# A nanobody against an ArsR-type HTH domain

The target was an HTH arsR-type domain-containing protein from Actinomycetes, and the sequence used may be only one domain of it. ArsR-family proteins are typically DNA-binding transcriptional repressors, many of which respond to metal ions. The binder was a nanobody, a single antibody domain that contacts its target mainly through three loops, CDR1, CDR2 and CDR3.

All structures and binding outcomes described here were computed, not measured in a laboratory, so whether any of these designs really binds is unknown.

Target sequence: MAATQQYVYPDRDEIRIEAVLAALADPVRLDMVRQLADAGSEISCSGFDVAVTKSTLTHHLRTLREAGIIMGRQQGTARYNSLRRNDLDELFPGLLQGVLAARR

Starting nanobody: QVQLQESGGGLVQAGGSLRLSCAASGSGLRTYFMDWDRQAPGKQRELVATINYDDQTNYADSVKGRFTISRDNAKNTVYLQMNSLKPEDTAVYYCNAVVSERKKEALQYWGQGTQVTVSS

Structure prediction before any mutation:
């Protein structure tokens, strides 16, 4: 069992629009992003209200992380996730707002 | 390549103040998160304060109102101003941060810690 995992995140200048769009094109990941936006703060991995297995959740978190949508930090044995809202809003003005406002 | 260095610890009497610094070394740095944790002898490490990219801060209940986290992006440094210190604040204080060098992936790094001792 690994005692520590090192997660990588794209630098702000390496975030690409097509990667962001691909990561958001899934109903579970979109719901996770809405939960983060509604919370206005970080959410632990177990704090997401989604009906998927733990392994599926881990995959979704990795997809969001590698696209540059979320950032995480380790605190003890838990990892907490937050939106990279300012990065996304500056790089892609209006994108996150439009995605979060979508009803279909 | 990126290294975090804590400083500013020491011995202080109860009611006193200290300011801790955590400086990130490297080229073209962007700091996304910075946390201060502490660990007292025989106790588990606990979060003290955090500041994120958006300058949102959060504090442990035991330090709220007494400690203030802030940052100076020009110096790639985060500070913890500790006022009204109590003997129960005695601990090794660790910083950790998610930091990138320009056009490189961001990673989480940890410092070695700085001792804070508050005498009665």
């Amino acid at each position: 069992m690994a005692a520590t995992q090192q997660y990588v995140y794209p630098d702000r200048d390496e975030i690409r629009i097509e990667a962001v769009l691909a990561a958001l094109a899934d109903p579970v990941r979109l719901d996770m992003v809405r939960q983060l936006a509604d919370a206005g703060s970080e959410i632990s991995c177990s704090g997401f209200d989604v009906a998927v297995t733990k392994s599926t959740l881990t995959h979704h978190l990795r997809t969001l992380r590698e696209a540059g949508i979320i950032m995480g930090r380790q605190q003890g044995t838990a990892r907490y996730n937050s939106l990279r809202r300012n990065d996304l809003d500056e790089l892609f003005p209006g994108l996150l707002q439009g995605v979060l406002a979508a009803r279909r | 390549q990126v290294q975090l260095q804590e400083s500013g610890g020491g011995l202080v009497q109860a009611g006193g103040s200290l300011r801790l610094s955590c400086a990130a070394s490297g080229s073209g740095l962007r700091t996304y998160f910075m946390d201060w944790d502490r660990q007292a002898p025989g106790k588990q490490r606990e979060l003290v304060a955090t500041i994120n990219y958006d300058d949102q801060t959060n504090y442990a209940d035991s330090v709220k109102g007494r400690f203030t986290i802030s940052r100076d992006n020009a110096k790639n440094t985060v500070y913890l101003q500790m006022n009204s210190l109590k003997p129960e604040d005695t601990a090794v204080y660790y910083c950790n941060a998610v930091v990138s060098e320009r056009k490189k992936e961001a990673l989480q790094y940890w410092g070695q810690g700085t001792q804070v001792t508050v005498s009665s």

Residues in both chains are numbered sequentially along the sequences shown, not by an antibody numbering scheme.

## The target site

The site combined several kinds of surface. The target's N-terminal segment, from about Ala3 to Asp11, offered loop residues including the aromatic Tyr7 and Tyr9. Next to it in sequence were the acidic Asp13 and Glu14. Strand residues Met71, Gly72, Arg73 and Gln75 supplied a mix of greasy, open and charged surface. Arg84, Arg85, Asn86 and Asp87 formed a polar, largely basic patch, and a short loop at Gly40 to Glu42 completed the site.

The starting nanobody could not be placed on the target reliably, so none of its residues could be assigned a contact. Each round applied one or more mutations to the template, meaning the best design so far.

## CDR3 and the target's N-terminal segment

Round 1 combined Gln56 to Glu in CDR2 with Lys103 to Gly in CDR3. Neither original residue had a dependable contact to compare against. The double mutant underperformed the template in silico, and the starting design was kept. The new residues had no reliable placement either, so the contacts did not explain the result.

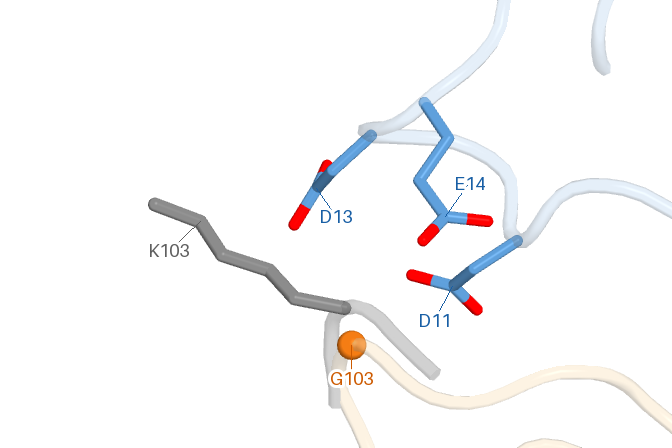
Close-up of Lys103 to Gly, with the old side chain in gray, the new one in orange, and target residues Asp11, Asp13 and Glu14 in blue. These views use one predicted model apiece and draw its polar contacts as dashes; some don't hold up in repeat predictions, and the text doesn't count them.

Round 2 changed two neighbors in CDR3, Ala106 to Thr and Leu107 to Phe. Again, the template gave no trustworthy contacts for either position. Predicted binding was reduced, and the starting design remained the template. With no dependable pose before or after, the cause stayed open.

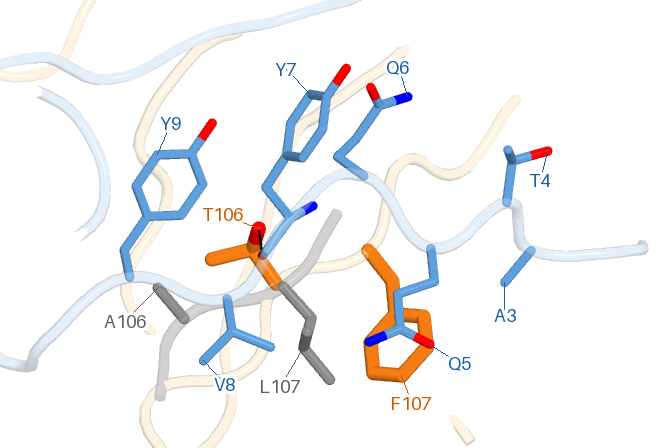
Close-up of Ala106 to Thr and Leu107 to Phe, with target residues from Ala3 to Tyr9.

## CDR1 and CDR2 over the strand and the basic patch

Round 3 made three mutations: Tyr32 to Trp in CDR1, and Tyr53 to Ser and Asp54 to Glu in CDR2. The original residues still had no assignable contacts. The triple mutant was predicted to bind better than the starting design and became the template. It could now be placed on the target. Trp32 lay against target Tyr9, Met71 and Arg84, while Ser53 only grazed Met71. Glu54 sat against Met71, Arg84, Arg85 and Asn86, and its side chain hydrogen-bonded to Asn86 and to the backbone of Arg85 and Asn86. A broad aromatic residue and an acid beside arginines probably suited this surface, though the round could not divide the credit among the three mutations.

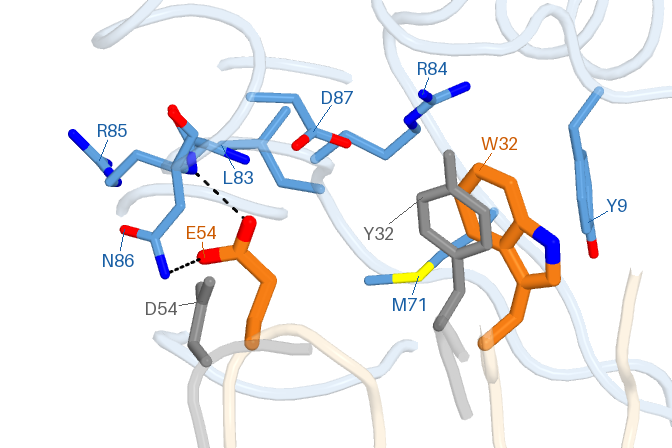
Close-up of Tyr32 to Trp and Asp54 to Glu, with target residues Tyr9, Met71 and Leu83 to Asp87.

Round 4 took Glu54 back to Asp and added Val98 to Phe and Leu107 to Asn in CDR3. In the template, Glu54 held the basic patch as just described, Val98 touched target Tyr7, and Leu107 rested on Ala3 and Gln6. This combination was predicted to impair binding severely, and the template stayed. None of the three new residues had a dependable contact. Asp keeps the charge of Glu on a shorter side chain, which may have cost some reach, but the other two mutations could equally have been responsible.

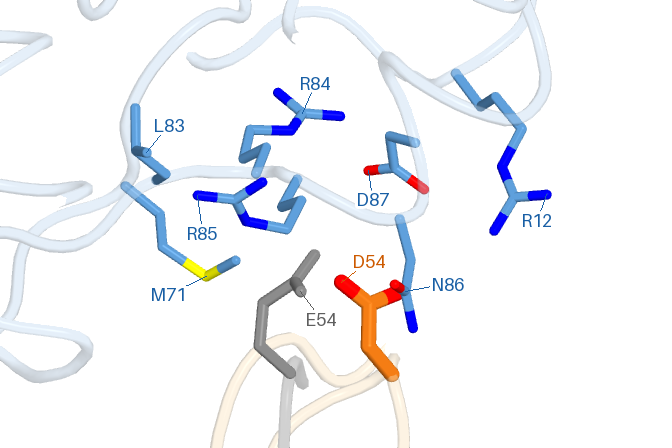
Close-up of Glu54 to Asp, with target residues Arg12, Met71 and Leu83 to Asp87.

## The end of CDR3

Round 5 tested Leu107 to Glu alone. Leu107 had been in contact with target Ala3 and Gln6. The mutant was predicted to bind worse, so the template was unchanged. Glu107 did form a hydrogen bond to Gln6, but contact with Ala3 disappeared. Nearby, binder Glu105 lost its own hydrogen bond to Gln6, and Gln108 lost a backbone pairing with target Thr4. A charged side chain was probably a poor substitute for a greasy one here, and the new hydrogen bond did not make up for it.

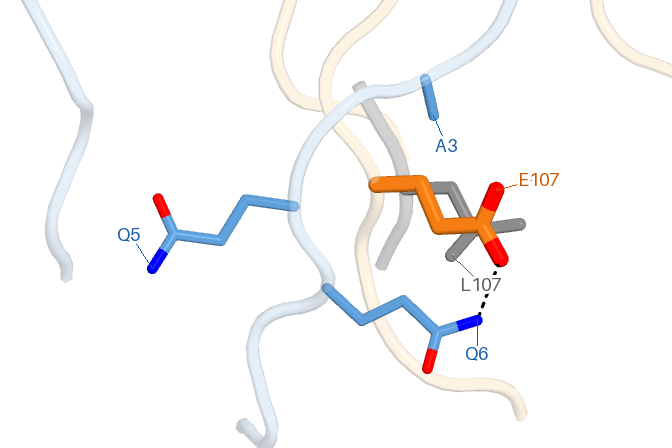
Close-up of Leu107 to Glu, with target residues Ala3, Gln5 and Gln6.

## CDR1 against the strand

Round 6 changed Phe33 to Leu. The Phe ring had covered target Met71, Gly72 and Arg73. Predicted binding was greatly reduced, and the template was retained. Leu33 had no reliable contacts. Leu is also greasy, so the likely loss was the flat aromatic ring.

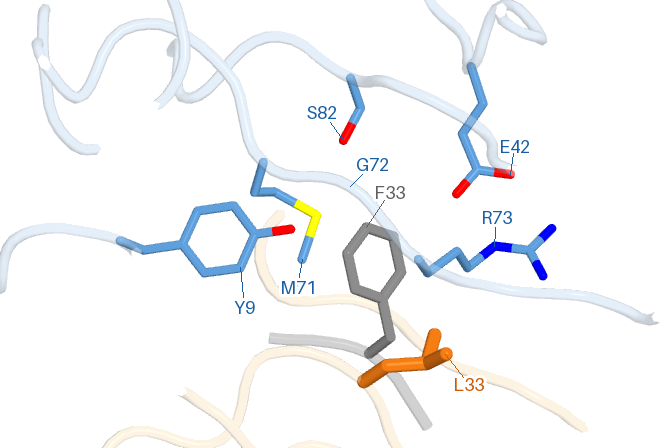
Close-up of Phe33 to Leu, with target residues Tyr9, Glu42, Met71, Gly72, Arg73 and Ser82.

Round 7 changed Asp35 to Glu. Asp35 had formed a salt bridge with target Arg73. The longer acid underperformed in silico and was not carried forward. No dependable contact remained at position 35. Charge was preserved, so the extra length may have been the difficulty.

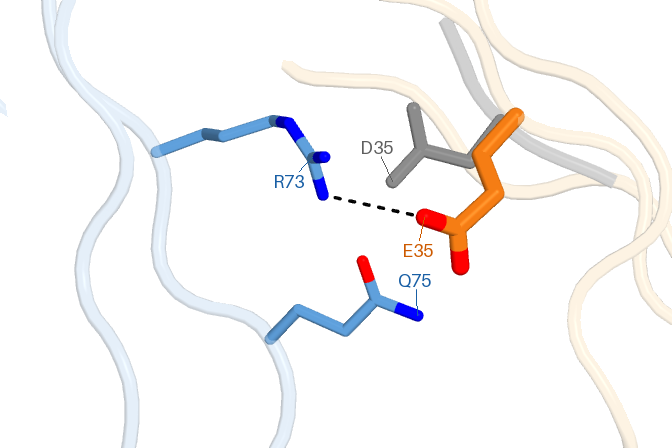
Close-up of Asp35 to Glu, with target residues Arg73 and Gln75.

Round 8 replaced Trp32 with Ile, removing the indole that had rested on target Tyr9, Met71 and Arg84. The mutant was predicted to bind far worse, and Trp32 stayed in the template. Ile32 could not be placed with confidence. It is greasy but much smaller and not aromatic, which probably left too little surface to cover this part of the target.

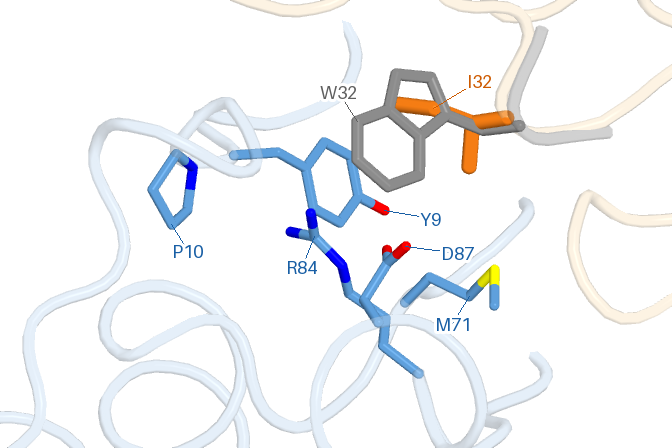
Close-up of Trp32 to Ile, with target residues Tyr9, Pro10, Met71, Arg84 and Asp87.

## All three loops together

Round 9 combined Asn52 to Tyr in CDR2 with Arg102 to Lys and Glu105 to Ser in CDR3. Asn52 had touched target Met71, Arg102 had formed a salt bridge with Asp13, and Glu105 had hydrogen-bonded to Gln6 while lying near Val8. The triple mutant heavily underperformed the template, which was kept. All three positions lost their dependable contacts. Lys preserves the positive charge of Arg, so charge alone did not explain the result, and the round could not say which mutation mattered most.

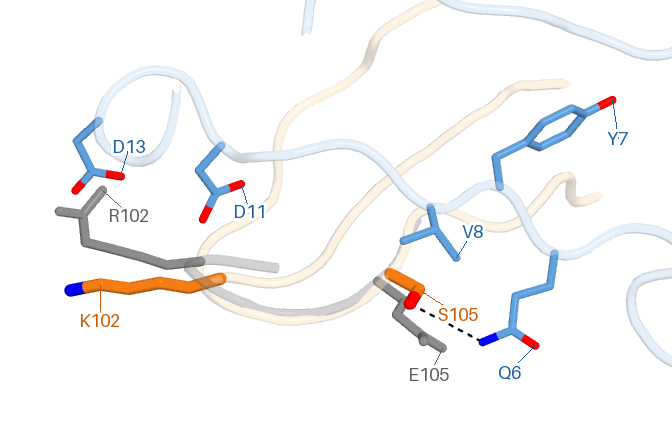
Close-up of Arg102 to Lys and Glu105 to Ser, with target residues Gln6, Tyr7, Val8, Asp11 and Asp13.

Round 10 joined Phe33 to Leu with Thr50 to Val in CDR2 and Ser100 to Thr in CDR3. Phe33 still covered Met71, Gly72 and Arg73 on the target, Thr50 touched Arg73, and Ser100 had no steady contact. Predicted binding was again much reduced, and the template did not change. None of the new residues could be placed reliably. Phe33 to Leu had produced a large loss by itself in round 6, so this result said little about the other two mutations.

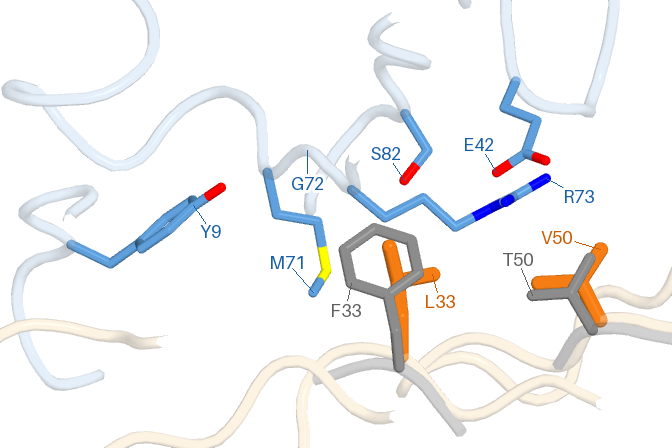
Close-up of Phe33 to Leu and Thr50 to Val, with target residues Tyr9, Glu42, Met71, Gly72, Arg73 and Ser82.

## The middle of CDR3 and the target tyrosines

Round 11 changed Val98 to Gln and Glu105 to Pro. Val98 had touched only target Tyr7, while Glu105 had hydrogen-bonded to Gln6 and lain against Gln6 and Val8. The pair was predicted to improve binding by a large margin and became the new template. Gln98 now reached both Tyr7 and Tyr9, with side-chain hydrogen bonds to Tyr9 and to the backbone of Gly72. Pro105 kept its contact with Gln6 but gave up the hydrogen bond. A polar, uncharged side chain probably suited the space at position 98, although Pro105 could have contributed too.

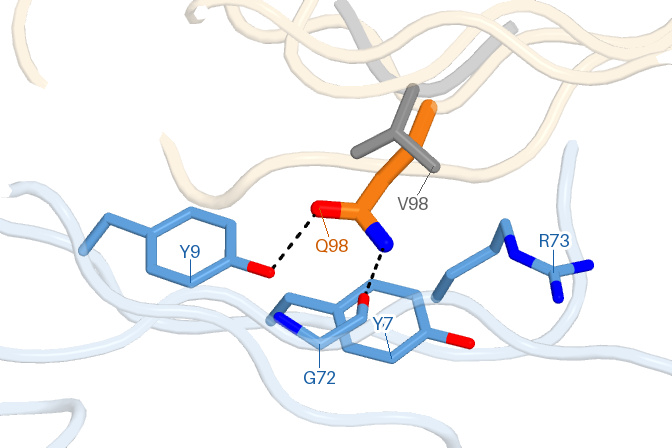
Close-up of Val98 to Gln, with target residues Tyr7, Tyr9, Gly72 and Arg73.

Round 12 returned to CDR1 with Phe33 to Tyr, on a template whose Phe33 still covered target Met71, Gly72 and Arg73. The mutant was predicted to bind far worse and was dropped. Tyr33 had no dependable contacts. Tyr keeps the aromatic ring, so its added polar hydroxyl was the likely problem.

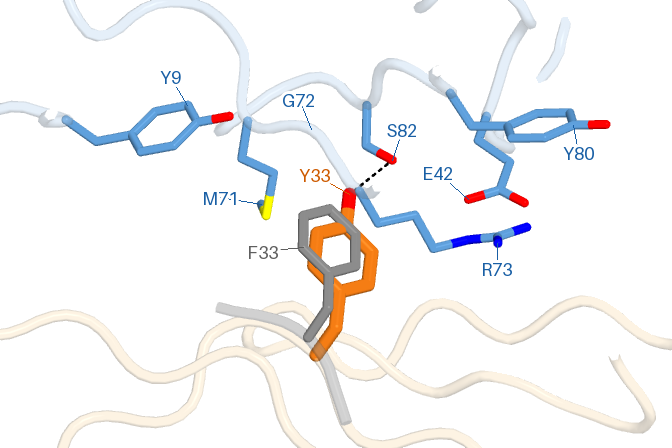
Close-up of Phe33 to Tyr, with target residues Tyr9, Glu42, Met71, Gly72, Arg73, Tyr80 and Ser82.

Round 13 tested Gln98 to Glu alone, at the residue that had engaged target Tyr7, Tyr9 and the backbone of Gly72. Predicted binding fell sharply, leaving the template in place. Glu98 kept a hydrogen bond to Tyr9 and gained a salt bridge with Arg79, but it lost the contact with Tyr7 and the hydrogen bond to Gly72. Binder Phe33 also lost its contact with Met71. The negative charge may have favored Arg79 at the expense of the original arrangement.

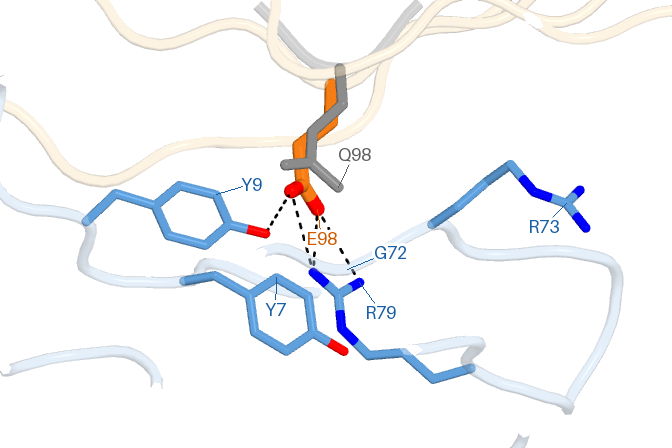
Close-up of Gln98 to Glu, with target residues Tyr7, Tyr9, Gly72, Arg73 and Arg79.

## CDR1 again, with neighbors in CDR2 and CDR3

Round 14 paired Phe33 to Ile with Tyr109 to His at the end of CDR3. Phe33 had its usual contacts with Met71, Gly72 and Arg73, whereas Tyr109 only brushed target Ala3. The double mutant was predicted to bind worse, and the template held. Ile33 still touched Gly72 and Arg73 but no longer Met71, and His109 had no steady contact. The smaller, non-aromatic Ile probably covered less of the strand, though His109 may have added to the loss.

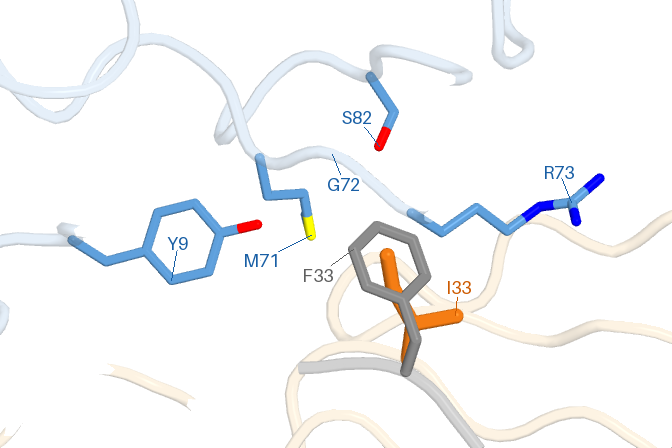
Close-up of Phe33 to Ile, with target residues Tyr9, Met71, Gly72, Arg73 and Ser82.

Round 15 mutated all three loops: Trp32 to His, Ser53 to Asn and Ala106 to Asn. Trp32 lay on target Tyr9, Met71 and Arg84, and Ser53 grazed Met71. Ala106 paired backbone to backbone with Tyr7 and rested against Tyr9. The combination was predicted to impair binding strongly and was not kept. No new residue had a reliable contact. His is aromatic but smaller and more polar than Trp, a plausible source of part of the loss, though the mutations were not separated.

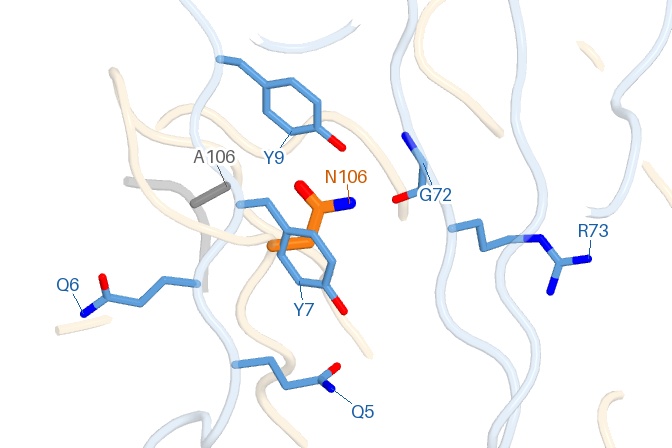
Close-up of Ala106 to Asn, with the variant laid onto the earlier design's pose and target residues Gln5, Gln6, Tyr7, Tyr9, Gly72 and Arg73.

## The edge of CDR2 and the acidic residues

Round 16 changed Gln56 to Leu and Arg102 to Ser. The Gln56 side chain had hydrogen-bonded to the backbone of target Gly40, and Arg102 had formed salt bridges with Asp11 and Asp13. The pair underperformed in silico, so both original residues stayed. Leu56 touched Gly40, Ser41 and Glu42 without a hydrogen bond, while Ser102 touched Asp11 and hydrogen-bonded to Glu14. Elsewhere, Gln98 shifted toward Arg73 and Gln74 and lost its bond to Gly72, and Asn52 and Leu107 lost contacts with Met71 and Gln6. Losing a positive charge beside acidic residues was a likely cost, but Leu56 could not be ruled out as a cause.

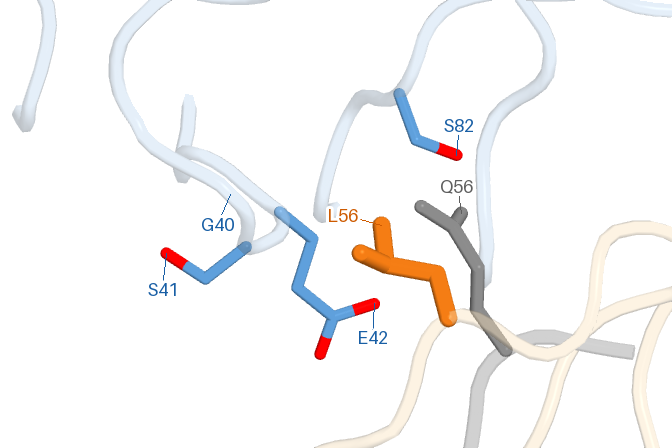
Close-up of Gln56 to Leu, with target residues Gly40, Ser41, Glu42 and Ser82.

## The CDR3 stem

Round 17 changed Gln108 to Arg. Gln108 had made only fleeting contacts, spread over the target's N-terminal segment and Gln74. The mutant outperformed the template in silico and replaced it. Arg108 itself only grazed Gln5 and Arg73. Farther away, Gln56 gained contact with Ser41 and Asn58 gained a hydrogen bond to Glu42, while Asp35 lost its salt bridge with Arg73. These mixed changes did not clearly explain the gain.

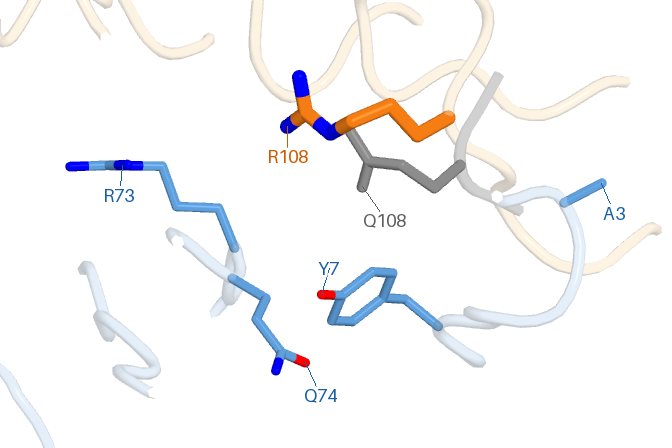
Close-up of Gln108 to Arg, with target residues Ala3, Tyr7, Arg73 and Gln74.

Round 18 joined Val99 to Ile with Leu107 to Glu. Val99 had no steady target contact, and Leu107 rested on Gln6. The double mutant was predicted to bind far worse, and the round 17 design was kept. Ile99 also lacked steady contact, while Glu107 only skimmed Gln6. This agreed with round 5, where a charge in place of the greasy Leu was also unfavorable, but the share due to Ile99 remained unknown.

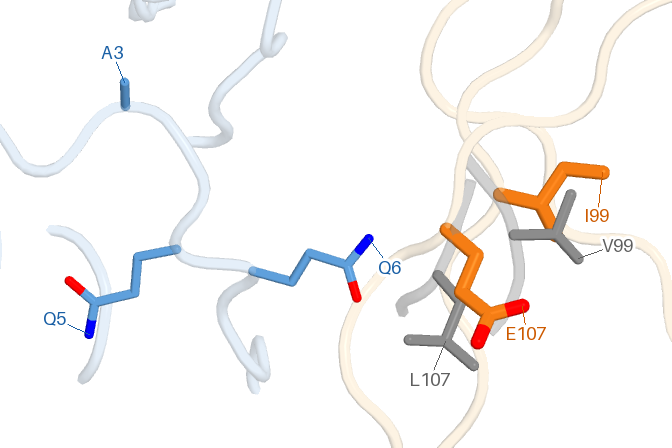
Close-up of Val99 to Ile and Leu107 to Glu, with target residues Ala3, Gln5 and Gln6.

## The final complex

The round 17 design was the overall best and was predicted to bind far better than the starting nanobody. It carried Trp32, Ser53, Glu54, Gln98, Pro105 and Arg108, and its modelled interface was well defined.

Final nanobody: QVQLQESGGGLVQAGGSLRLSCAASGSGLRTWFMDWDRQAPGKQRELVATINSEDQTNYADSVKGRFTISRDNAKNTVYLQMNSLKPEDTAVYYCNAQVSERKKPALRYWGQGTQVTVSS

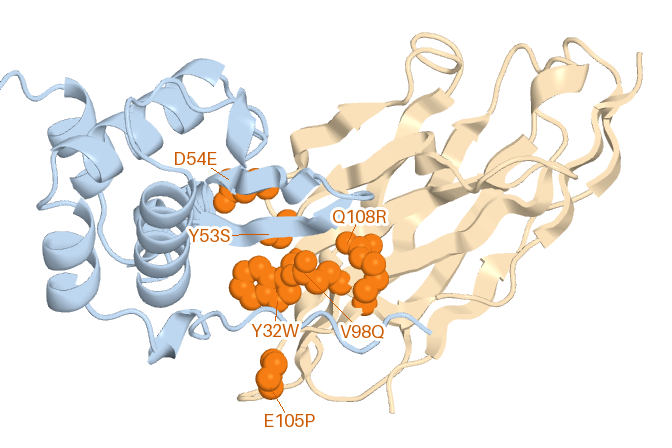
The whole final complex, with the target in pale blue, the binder in pale orange, and side chains that differ from the start shown as orange spheres.

## What this target wants from a binder

The predictions favored an aromatic pair in CDR1. Position 33 had the clearest preference: Phe, over target Met71, Gly72 and Arg73, was favored over Leu and Tyr in single tests, and a pair containing Ile also fell short. This points to a ring without an added polar group. At position 32, a broad Trp was favored over Ile in a single test, and the combination containing His also did poorly.

In CDR2, the predictions favored Glu54 beside Arg84, Arg85 and Asn86. The evidence against the shorter Asp came only from combined mutations. Gln56 was worth keeping near Gly40, since pairs containing Glu or Leu there did worse, but neither was tested alone.

In CDR3, an uncharged polar Gln98 was favored between Tyr7, Tyr9 and Gly72, and changing it to Glu was costly. Leu107 was best left greasy: Glu did worse alone, and the combinations containing Phe or Asn also lost ground. Arg102 suited the acidic Asp13, though its replacements, Lys and Ser, were tested only alongside other mutations. Ala106 was also best left alone, with the same caution about Thr and Asn.

Some positions remained uncertain. Pro105 arrived with Gln98 and was never isolated. Arg108 helped for reasons its contacts did not reveal. Asp35 was favored over Glu, yet its salt bridge with Arg73 was absent from the final model, so that bridge did not appear essential. Overall, the predictions favored covering the strand with aromatic rings, placing acid by the arginines and base by the aspartates, and avoiding a negative charge at positions 98 and 107.